The binder covered a mostly β-strand surface of a bacterial DUF2283 domain-containing protein, where hydrophobic side chains lay among polar and acidic ones. It was a nanobody of 119 residues, numbered here sequentially along each chain rather than by an antibody scheme.

Target sequence: MKVQYNREDDVLLVHLSDDIIDYAQDTEGMIVHFSPDDRPVLMEILDASDFLSRLTKITDTAQTGDLVII

Starting binder: QVQLQESGGGLVQAGGSLRLSCAASGTISSNYYVGWYRQAPGKQREWVAGIQDTGNTNYADFVKGRFTISRDNAKNTVFLQMNSLKPEDTAVYYCNRIDLDEFLLSSPWGKGTQVTVSS

A model of the two together, with the target as the first chain:
Amino acid sequence: MKVQYNREDDVLLVHLSDDIIDYAQDTEGMIVHFSPDDRPVLMEILDASDFLSRLTKITDTAQTGDLVII
Amino acid sequence: QVQLQESGGGLVQAGGSLRLSCAASGTISSNYYVGWYRQAPGKQREWVAGIQDTGNTNYADFVKGRFTISRDNAKNTVFLQMNSLKPEDTAVYYCNRIDLDEFLLSSPWGKGTQVTVSS
């Protein structure tokens, strides 16, 4: 797994495998690209600083079993 | 470095068509992914479609069947053919390019190209 943060675009790239990209799913700026075998290949996180800040707040404040909608 | 330039936006009526271009210049990798993204006022930027150097294409569900991504490798240009346009397609459209050998975005977000679909 390789991770690259692009400061100018505020995009985080996560490289998960070297397979051919077949399809993708976008959930509110988290785009996951999959191979034909349903293996994750590449993840793009748009607005990454805001996304990670919201996740960090969850891990700092949530209690065991809490469900947080972000 | 790679520079990307979006073009081809404009004003069209619902049901109309536009063809967007993403022209790349500079040092261009042969192993790449190019994505089209859009951002409407007050909304988060969202992924629309993409093409890998292999020629494989993929599309967000909301454009499937209406948009087609293609390329001209001799001109280092990726196209987004947008058919059956709807008012909800109104946004600034951006392209971006990922170097799959270096795992880097090839350039910062450009200014994009405005697409406006009137009802």
């Amino acid at each position: 797994m390789k991770v690259q943060y692009n400061r100018e675009d505020d995009v985080l790239l996560v490289h998960l495998s070297d397979d051919i990209i077949d399809y993708a799913q976008d959930t509110e700026g988290m785009i996951v690209h999959f191979s034909p075998d349903d293996r994750p290949v590449l993840m793009e996180i748009l607005d990454a600083s805001d996304f990670l800040s919201r996740l960090t707040k969850i891990t700092d404040t949530a209690q065991t079993g809490d469900l947080v909608i972000i | 470095q790679v520079q990307l330039q979006e073009s081809g936006g404009g004003l069209v009526q619902a049901g109309g068509s536009l063809r967007l271009s993403c022209a790349a210049s500079g040092t261009i990798s042969s192993n790449y992914y190019v994505g089209w993204y859009r951002q409407a006022p007050g909304k988060q930027r969202e992924w629309v479609a993409g093409i890998q150097d292999t020629g494989n294409t993929n599309y967000a569900d909301f454009v499937k069947g209406r948009f087609t991504i293609s390329r001209d490798n001799a001109k280092n240009t990726v196209f987004l053919q947008m058919n059956s346009l709807k008012p909800e397609d109104t946004a600034v459209y951006y392209c971006n390019r990922i170097d799959l050998d270096e795992f880097l975005l090839s350039s910062p977000w450009g200014k994009g190209t405005q697409v406006t679909v009137s009802s």

All structures and outcomes came from computational prediction, and none was measured.

In the starting model, the binder's CDR3 lay across target Leu13 and its neighbours and reached Asp9. CDR2 met target Ile21 and Tyr23, while framework residues extended the interface to Asp26, Glu44 and Leu46. Each mutant was compared with the parent sequence, meaning the best design up to that point.

## Mutant 1: N96I and F103Y

For the N96I and F103Y mutant, binding was expected to be weaker than the parent's. Binder Asn96 had hydrogen-bonded to target Asp9, and Phe103 had rested against target Lys2 and His15. Isoleucine cannot make that side-chain bond, but the mutant could not be placed reliably, and neither swap could be singled out.

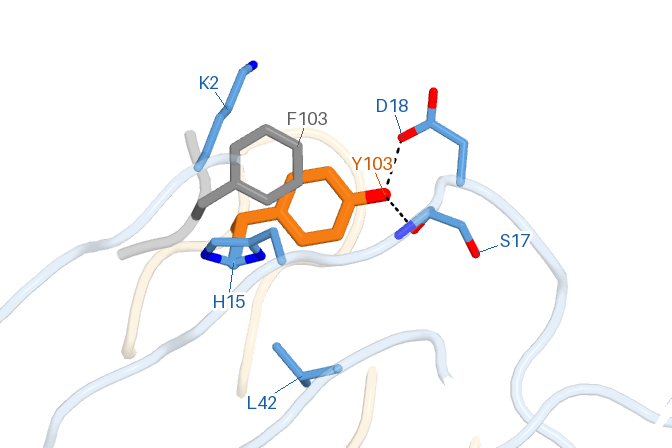
F103Y near target Lys2, His15 and Leu42, with the old side chain gray, the new one orange and target residues blue. Only one of the repeated predictions is pictured each time, with dashes for its possible hydrogen bonds; the discussion ignores those that don't recur across predictions.

## Mutant 2: Q52K and I98F

Q52K with I98F weakened predicted binding. Binder Gln52 had bonded to the backbone of target Ile21, and Ile98 had sat against target Leu13 and Glu44. A new charge or a bulky ring might have disturbed these sites, though the mutant's position was too uncertain to tell.

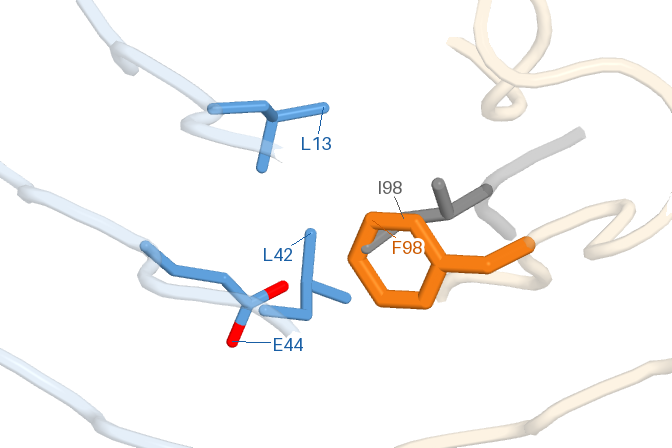
I98F beside target Leu13, Leu42 and Glu44.

## Mutant 3: E102K and L104T

The E102K and L104T swaps helped modelled binding, and both entered the parent sequence. Binder position 102 made no lasting contact before or after. Leu104 had leaned on target Gln4, whereas Thr104 only grazed Gln4 and Leu13. Elsewhere, binder Asn58 gained a hydrogen bond to target His33. Replacing a negative charge with a positive one may have suited this acidic target, but neither swap was tested alone.

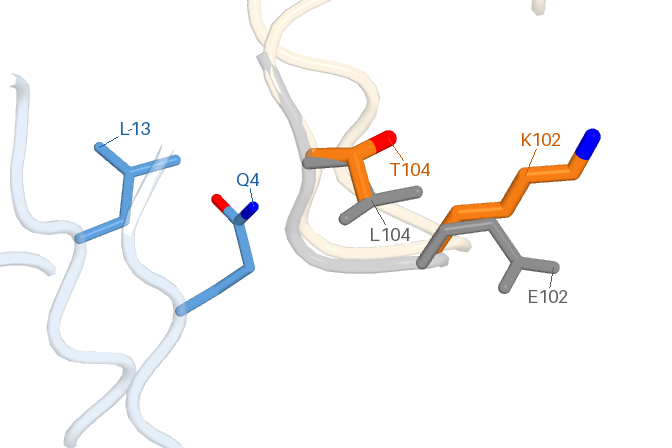
L104T and E102K, with target Gln4 and Leu13.

## Mutant 4: N56Q

The N56Q mutant was predicted to engage the target less strongly than the parent sequence. In CDR2, Asn56 had bonded to the backbone of target Ile21, while the longer glutamine bonded to Asp22 instead. Several framework contacts also disappeared. The shorter amide probably fitted the backbone site better.

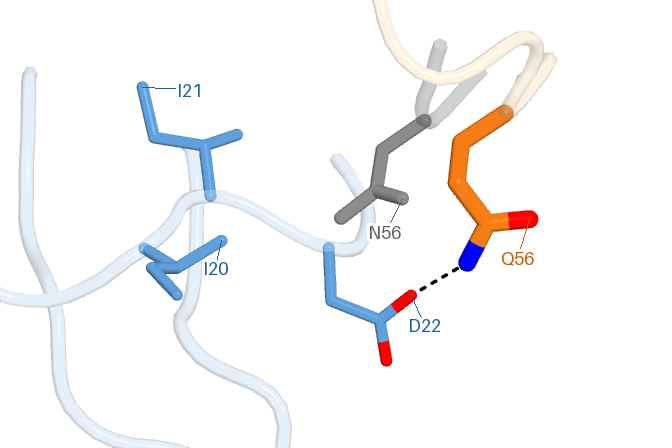
N56Q beside target Ile20, Ile21 and Asp22.

## Mutant 5: F103Y and S107Y

With F103Y and S107Y, the target was expected to be held more weakly. Binder Phe103 had contacted target Lys2, Leu13, Val14, His15 and Leu42, but tyrosine kept only Lys2. Position 107 remained marginal, and binder Leu105 shifted from target Asp9 and Val11 toward Gln4. Together, the swaps seemed to unsettle CDR3 packing.

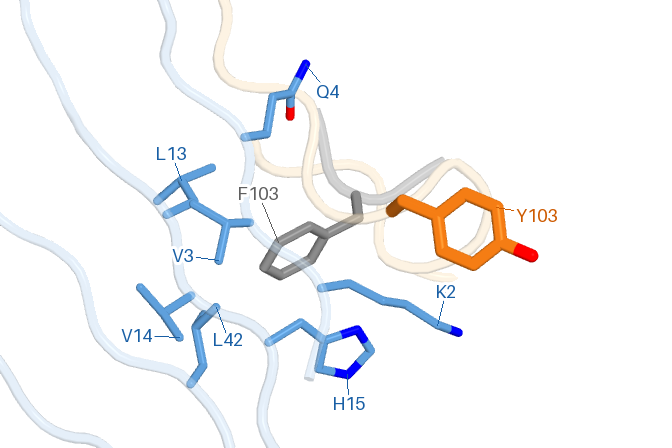
F103Y among target Lys2, Leu13, Val14, His15 and Leu42.

## Mutant 6: N58G

Predicted affinity for N58G was compromised. Binder Asn58 had lain against target Tyr23 and bonded to His33, and glycine kept neither contact. This CDR2 position apparently needed a side chain to reach the target.

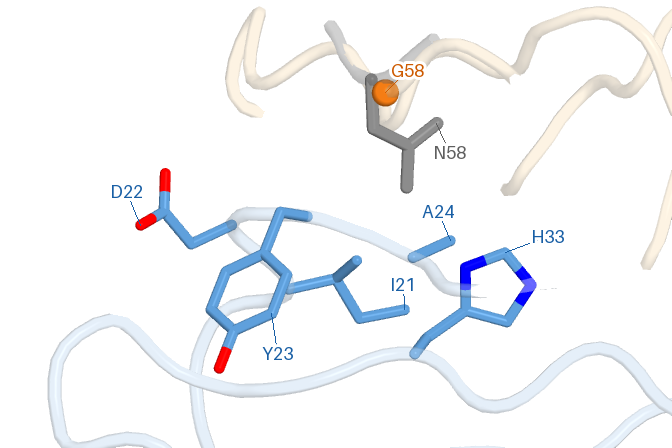
N58G near target Tyr23, Ala24 and His33.

## Mutant 7: T57Y and I98N

For T57Y with I98N, binding was expected to be far weaker than the parent's. Binder Thr57 had only brushed target Asp22, while Ile98 had covered Leu13 and Glu44. No dependable arrangement emerged for the mutant. A polar amide against Leu13 was a plausible cost, although the new tyrosine could also have contributed.

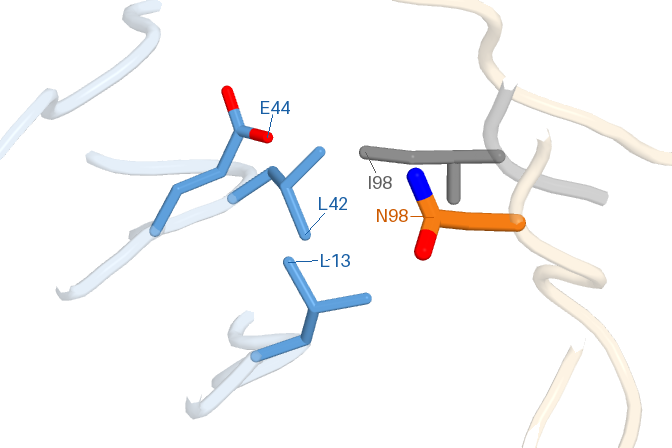
I98N near target Leu13, Leu42 and Glu44.

## Mutant 8: N56M and L105V

N56M and L105V together reduced computed binding. Binder Met56 rested on target Asp22 but lacked asparagine's bond to the Ile21 backbone. Val105, shorter than leucine, kept target Asn6 and Leu13 while losing Asp9 and Val11. Either loss could have mattered.

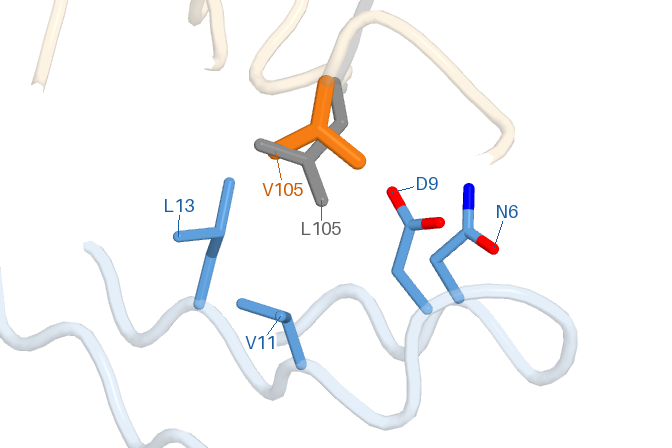
L105V beside target Asn6, Asp9, Val11 and Leu13.

## Mutant 9: I98L and L105Q

The I98L and L105Q swaps hurt predicted binding. Binder Leu98 kept target Leu13 but lost Glu44. Gln105 gave up Leu13 and bonded to target Asp9, while binder Trp109 lost its bond to the Asp9 backbone. The new polar contact apparently did not repay these losses.

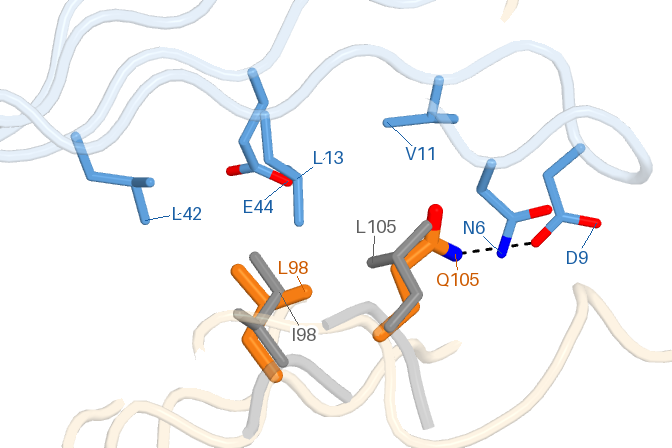
L105Q and I98L, with target Asp9, Val11, Leu13 and Glu44.

## Mutant 10: N58L

In the model, the N58L mutant engaged the target about as strongly as the parent sequence, which was retained. Leucine gave up the bond to target His33 but lay against both Tyr23 and Ala24, and the framework contacts rearranged. Added nonpolar contact may have roughly offset the lost bond.

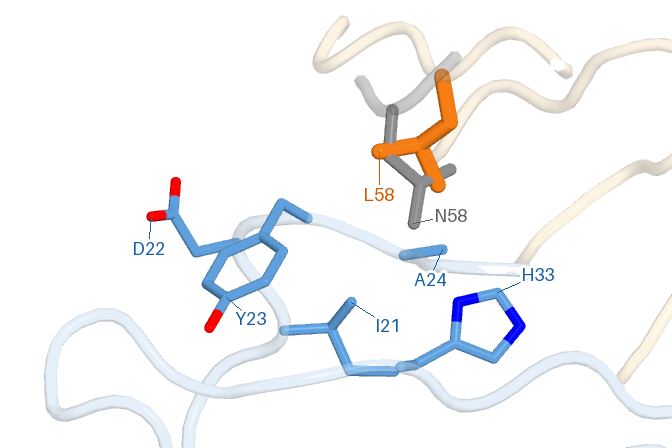
N58L beside target Tyr23, Ala24 and His33.

## Mutant 11: N58M

With N58M, the target was predicted to be held more tightly, and the swap joined the parent sequence. Methionine also traded the bond to target His33 for contact with Ala24, keeping Tyr23. Binder Asn56 gained a bond to the backbone of target Asp22, and Ile98 reached target Leu42.

Leucine had touched the same residues at position 58, so those contacts did not explain the difference, though methionine's flexible, unbranched chain may have fitted better. The framework contacts lost with N56Q vanished here too, suggesting that they were dispensable.

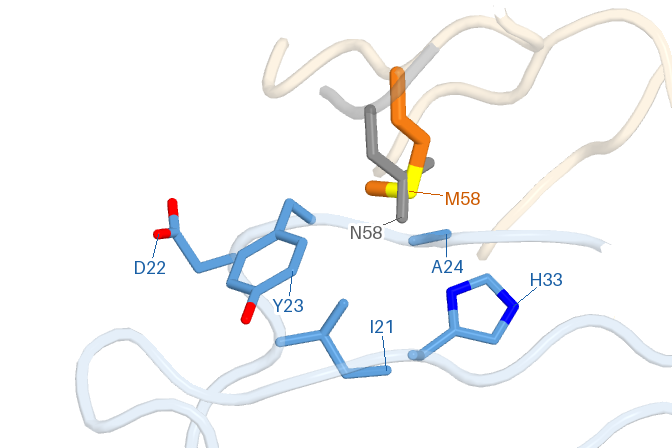
N58M beside target Tyr23, Ala24 and His33.

## Mutant 12: F103V

F103V lowered predicted affinity. In this parent, binder Phe103 lay against target His15 and Leu42. Valine touched Lys2, Leu13 and His15 but missed Leu42, which binder Ile98 also lost. The broad ring probably filled this site better than a small branched side chain.

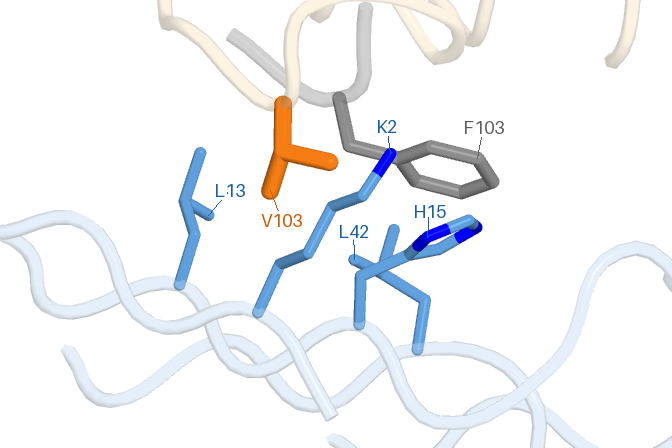
F103V near target Lys2, Leu13, His15 and Leu42.

## Mutant 13: T57A

For T57A, binding was expected to be on par with the parent's, and the swap was not kept. Neither threonine nor alanine at binder position 57 made sustained contact with the target, which fitted the neutral result.

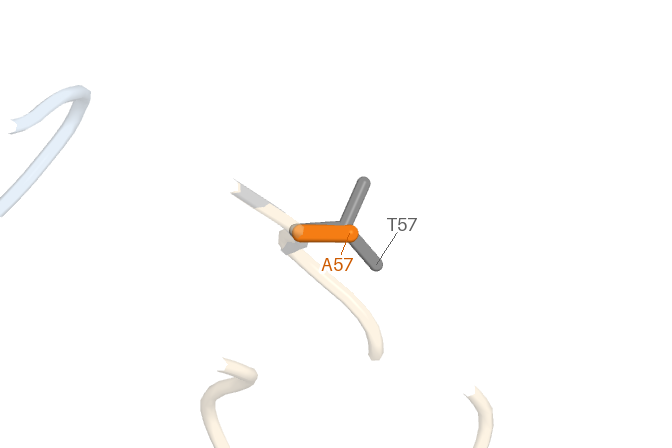
T57A, with no target residue close enough to be drawn.

## Mutant 14: N96Q and F103I

N96Q with F103I weakened modelled binding. Binder Gln96 only skimmed target Asp9, to which asparagine had bonded, and Ile103 kept target His15 but lost Leu42. The latter loss echoed F103V, although the two swaps could not be separated.

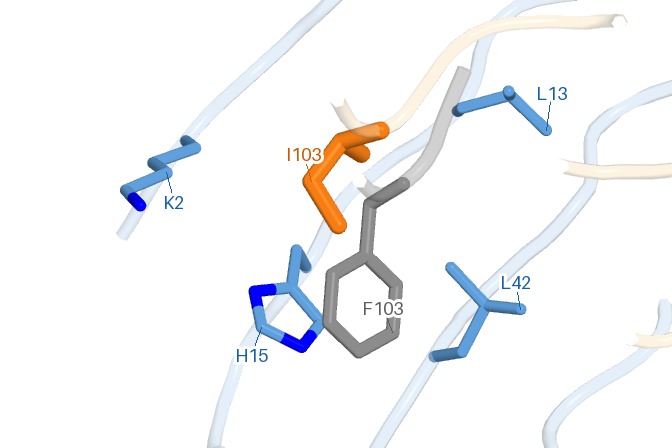
F103I near target Leu13, His15 and Leu42.

## Mutant 15: Q52D and F103N

The Q52D and F103N swaps hurt predicted binding severely. Binder Asp52 scarcely reached target Ile21, where glutamine had rested. Asn103 kept target His15 and bonded to the Lys2 backbone but lost Leu42. Reduced hydrophobic packing and an added negative charge near an acidic surface may both have contributed.

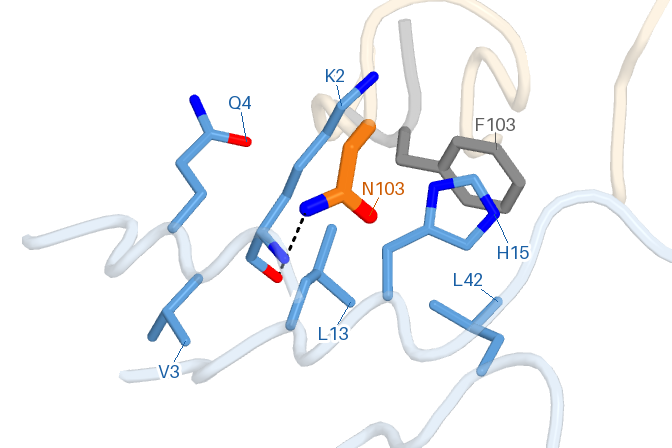
F103N near target Lys2, His15 and Leu42.

## Mutant 16: Y33L

The Y33L mutant was predicted to engage the target about as strongly as the parent sequence, so tyrosine stayed. Leucine preserved this CDR1 position's contact with target His33, suggesting that neither the ring nor the hydroxyl was essential.

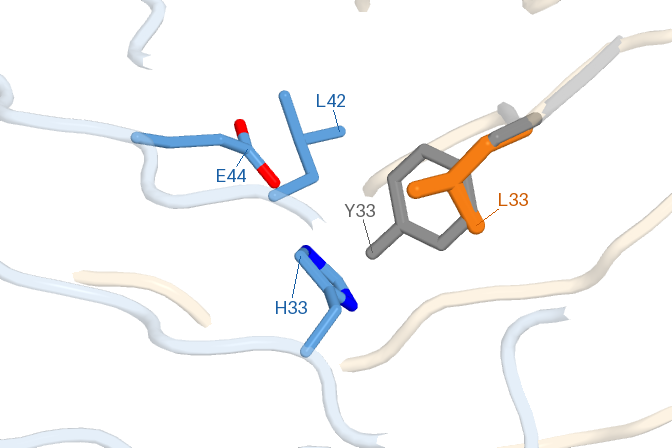
Y33L near target His33, Leu42 and Glu44.

## Mutant 17: Y33R

With Y33R, the target was expected to be held far more weakly. Binder Tyr33 had rested on target His33, and the mutant could not be positioned with confidence. Since leucine was tolerated, a long charged side chain probably suited this partly hydrophobic site poorly, despite the target's overall acidity.

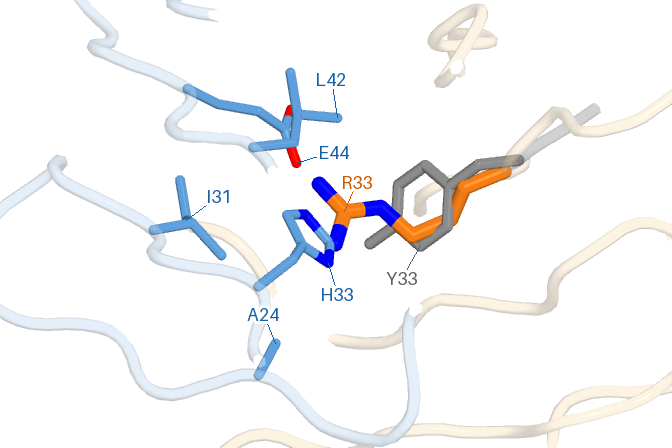
Y33R laid onto the parent's pose, near target Ile31, His33, Leu42 and Glu44.

## Mutant 18: Y33W and F103Y

Predicted affinity for Y33W with F103Y was badly compromised. Binder Trp33 still met target His33, and Tyr103 still met His15 and Leu42, so the contacts did not explain the drop. Extra bulk or a poorly accommodated hydroxyl remained possible causes.

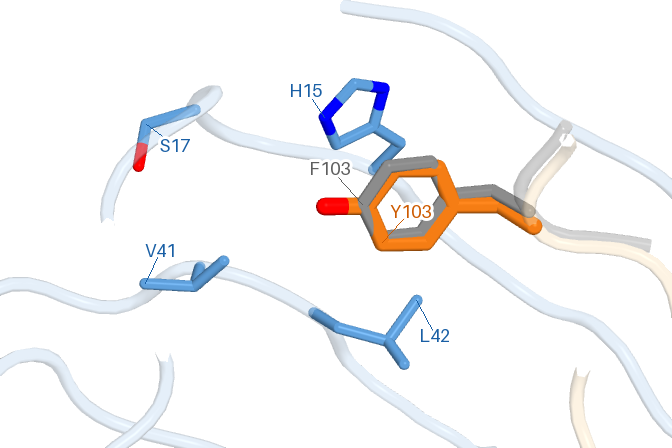
F103Y beside target His15, Ser17, Val41 and Leu42.

## Mutant 19: Q52A and P108R

For Q52A with P108R, binding was expected to be stronger than the parent's, and both swaps were kept. Binder Pro108 had simply rested on target Glu8, whereas arginine formed a salt bridge with it and also reached Asp9. Ala52 hardly touched target Ile21, but binder Met58 and Leu100 now covered that residue. Charge pairing and repacking around Ile21 were both plausible benefits, and neither was isolated.

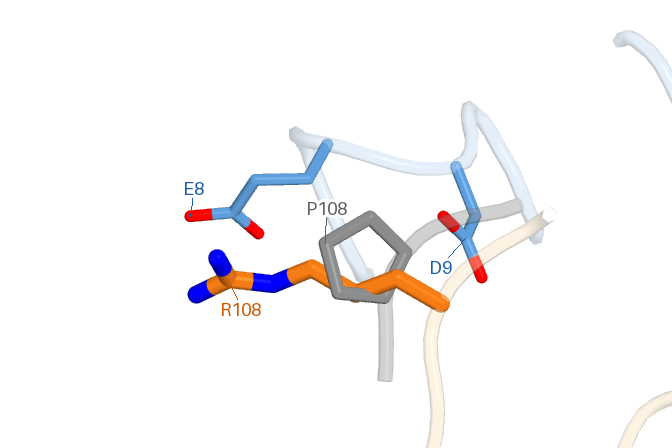
P108R beside target Glu8 and Asp9.

## What the target wanted

The best design overall combined Q52A, N58M, E102K, L104T and P108R. Its predicted binding was far better than the starting design's, with a confidently modelled interface.

Final binder: QVQLQESGGGLVQAGGSLRLSCAASGTISSNYYVGWYRQAPGKQREWVAGIADTGNTMYADFVKGRFTISRDNAKNTVFLQMNSLKPEDTAVYYCNRIDLDKFTLSSRWGKGTQVTVSS

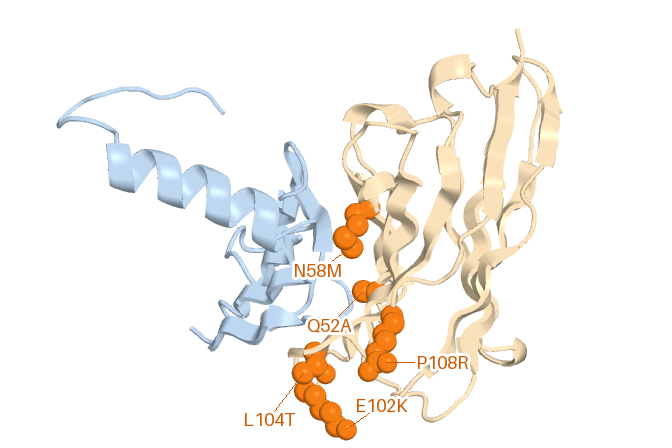
The final complex, with the target pale blue, the binder pale orange and side chains that differ from the start as orange spheres.

The predictions favored hydrophobic cover of the target's strands. The clearest evidence supported binder Met58 over target Ile21, Tyr23 and Ala24, and Phe103 against His15 and Leu42. Binder position 33 accepted tyrosine or leucine against target His33. Paired swaps also argued for keeping Ile98 on target Leu13 and Leu105 on Val11.

At the polar sites, the predictions favored short amides: binder Asn56 at the target's Ile21 backbone and, less certainly, Asn96 near Asp9. Binder Arg108 complemented target Glu8, though it and the other added positive charge, Lys102, were only tested in pairs. The framework residues Tyr37, Trp47 and Trp109 contacted target Glu44, Ile31 and Asp9, respectively, but were never varied.

The swaps to avoid on the binder were arginine at 33, glutamine at 56, glycine at 58 and valine at 103. Every mutant that replaced Phe103, even with tyrosine, or altered Ile98 or Leu105 was predicted to bind more weakly, although most of them carried a second swap.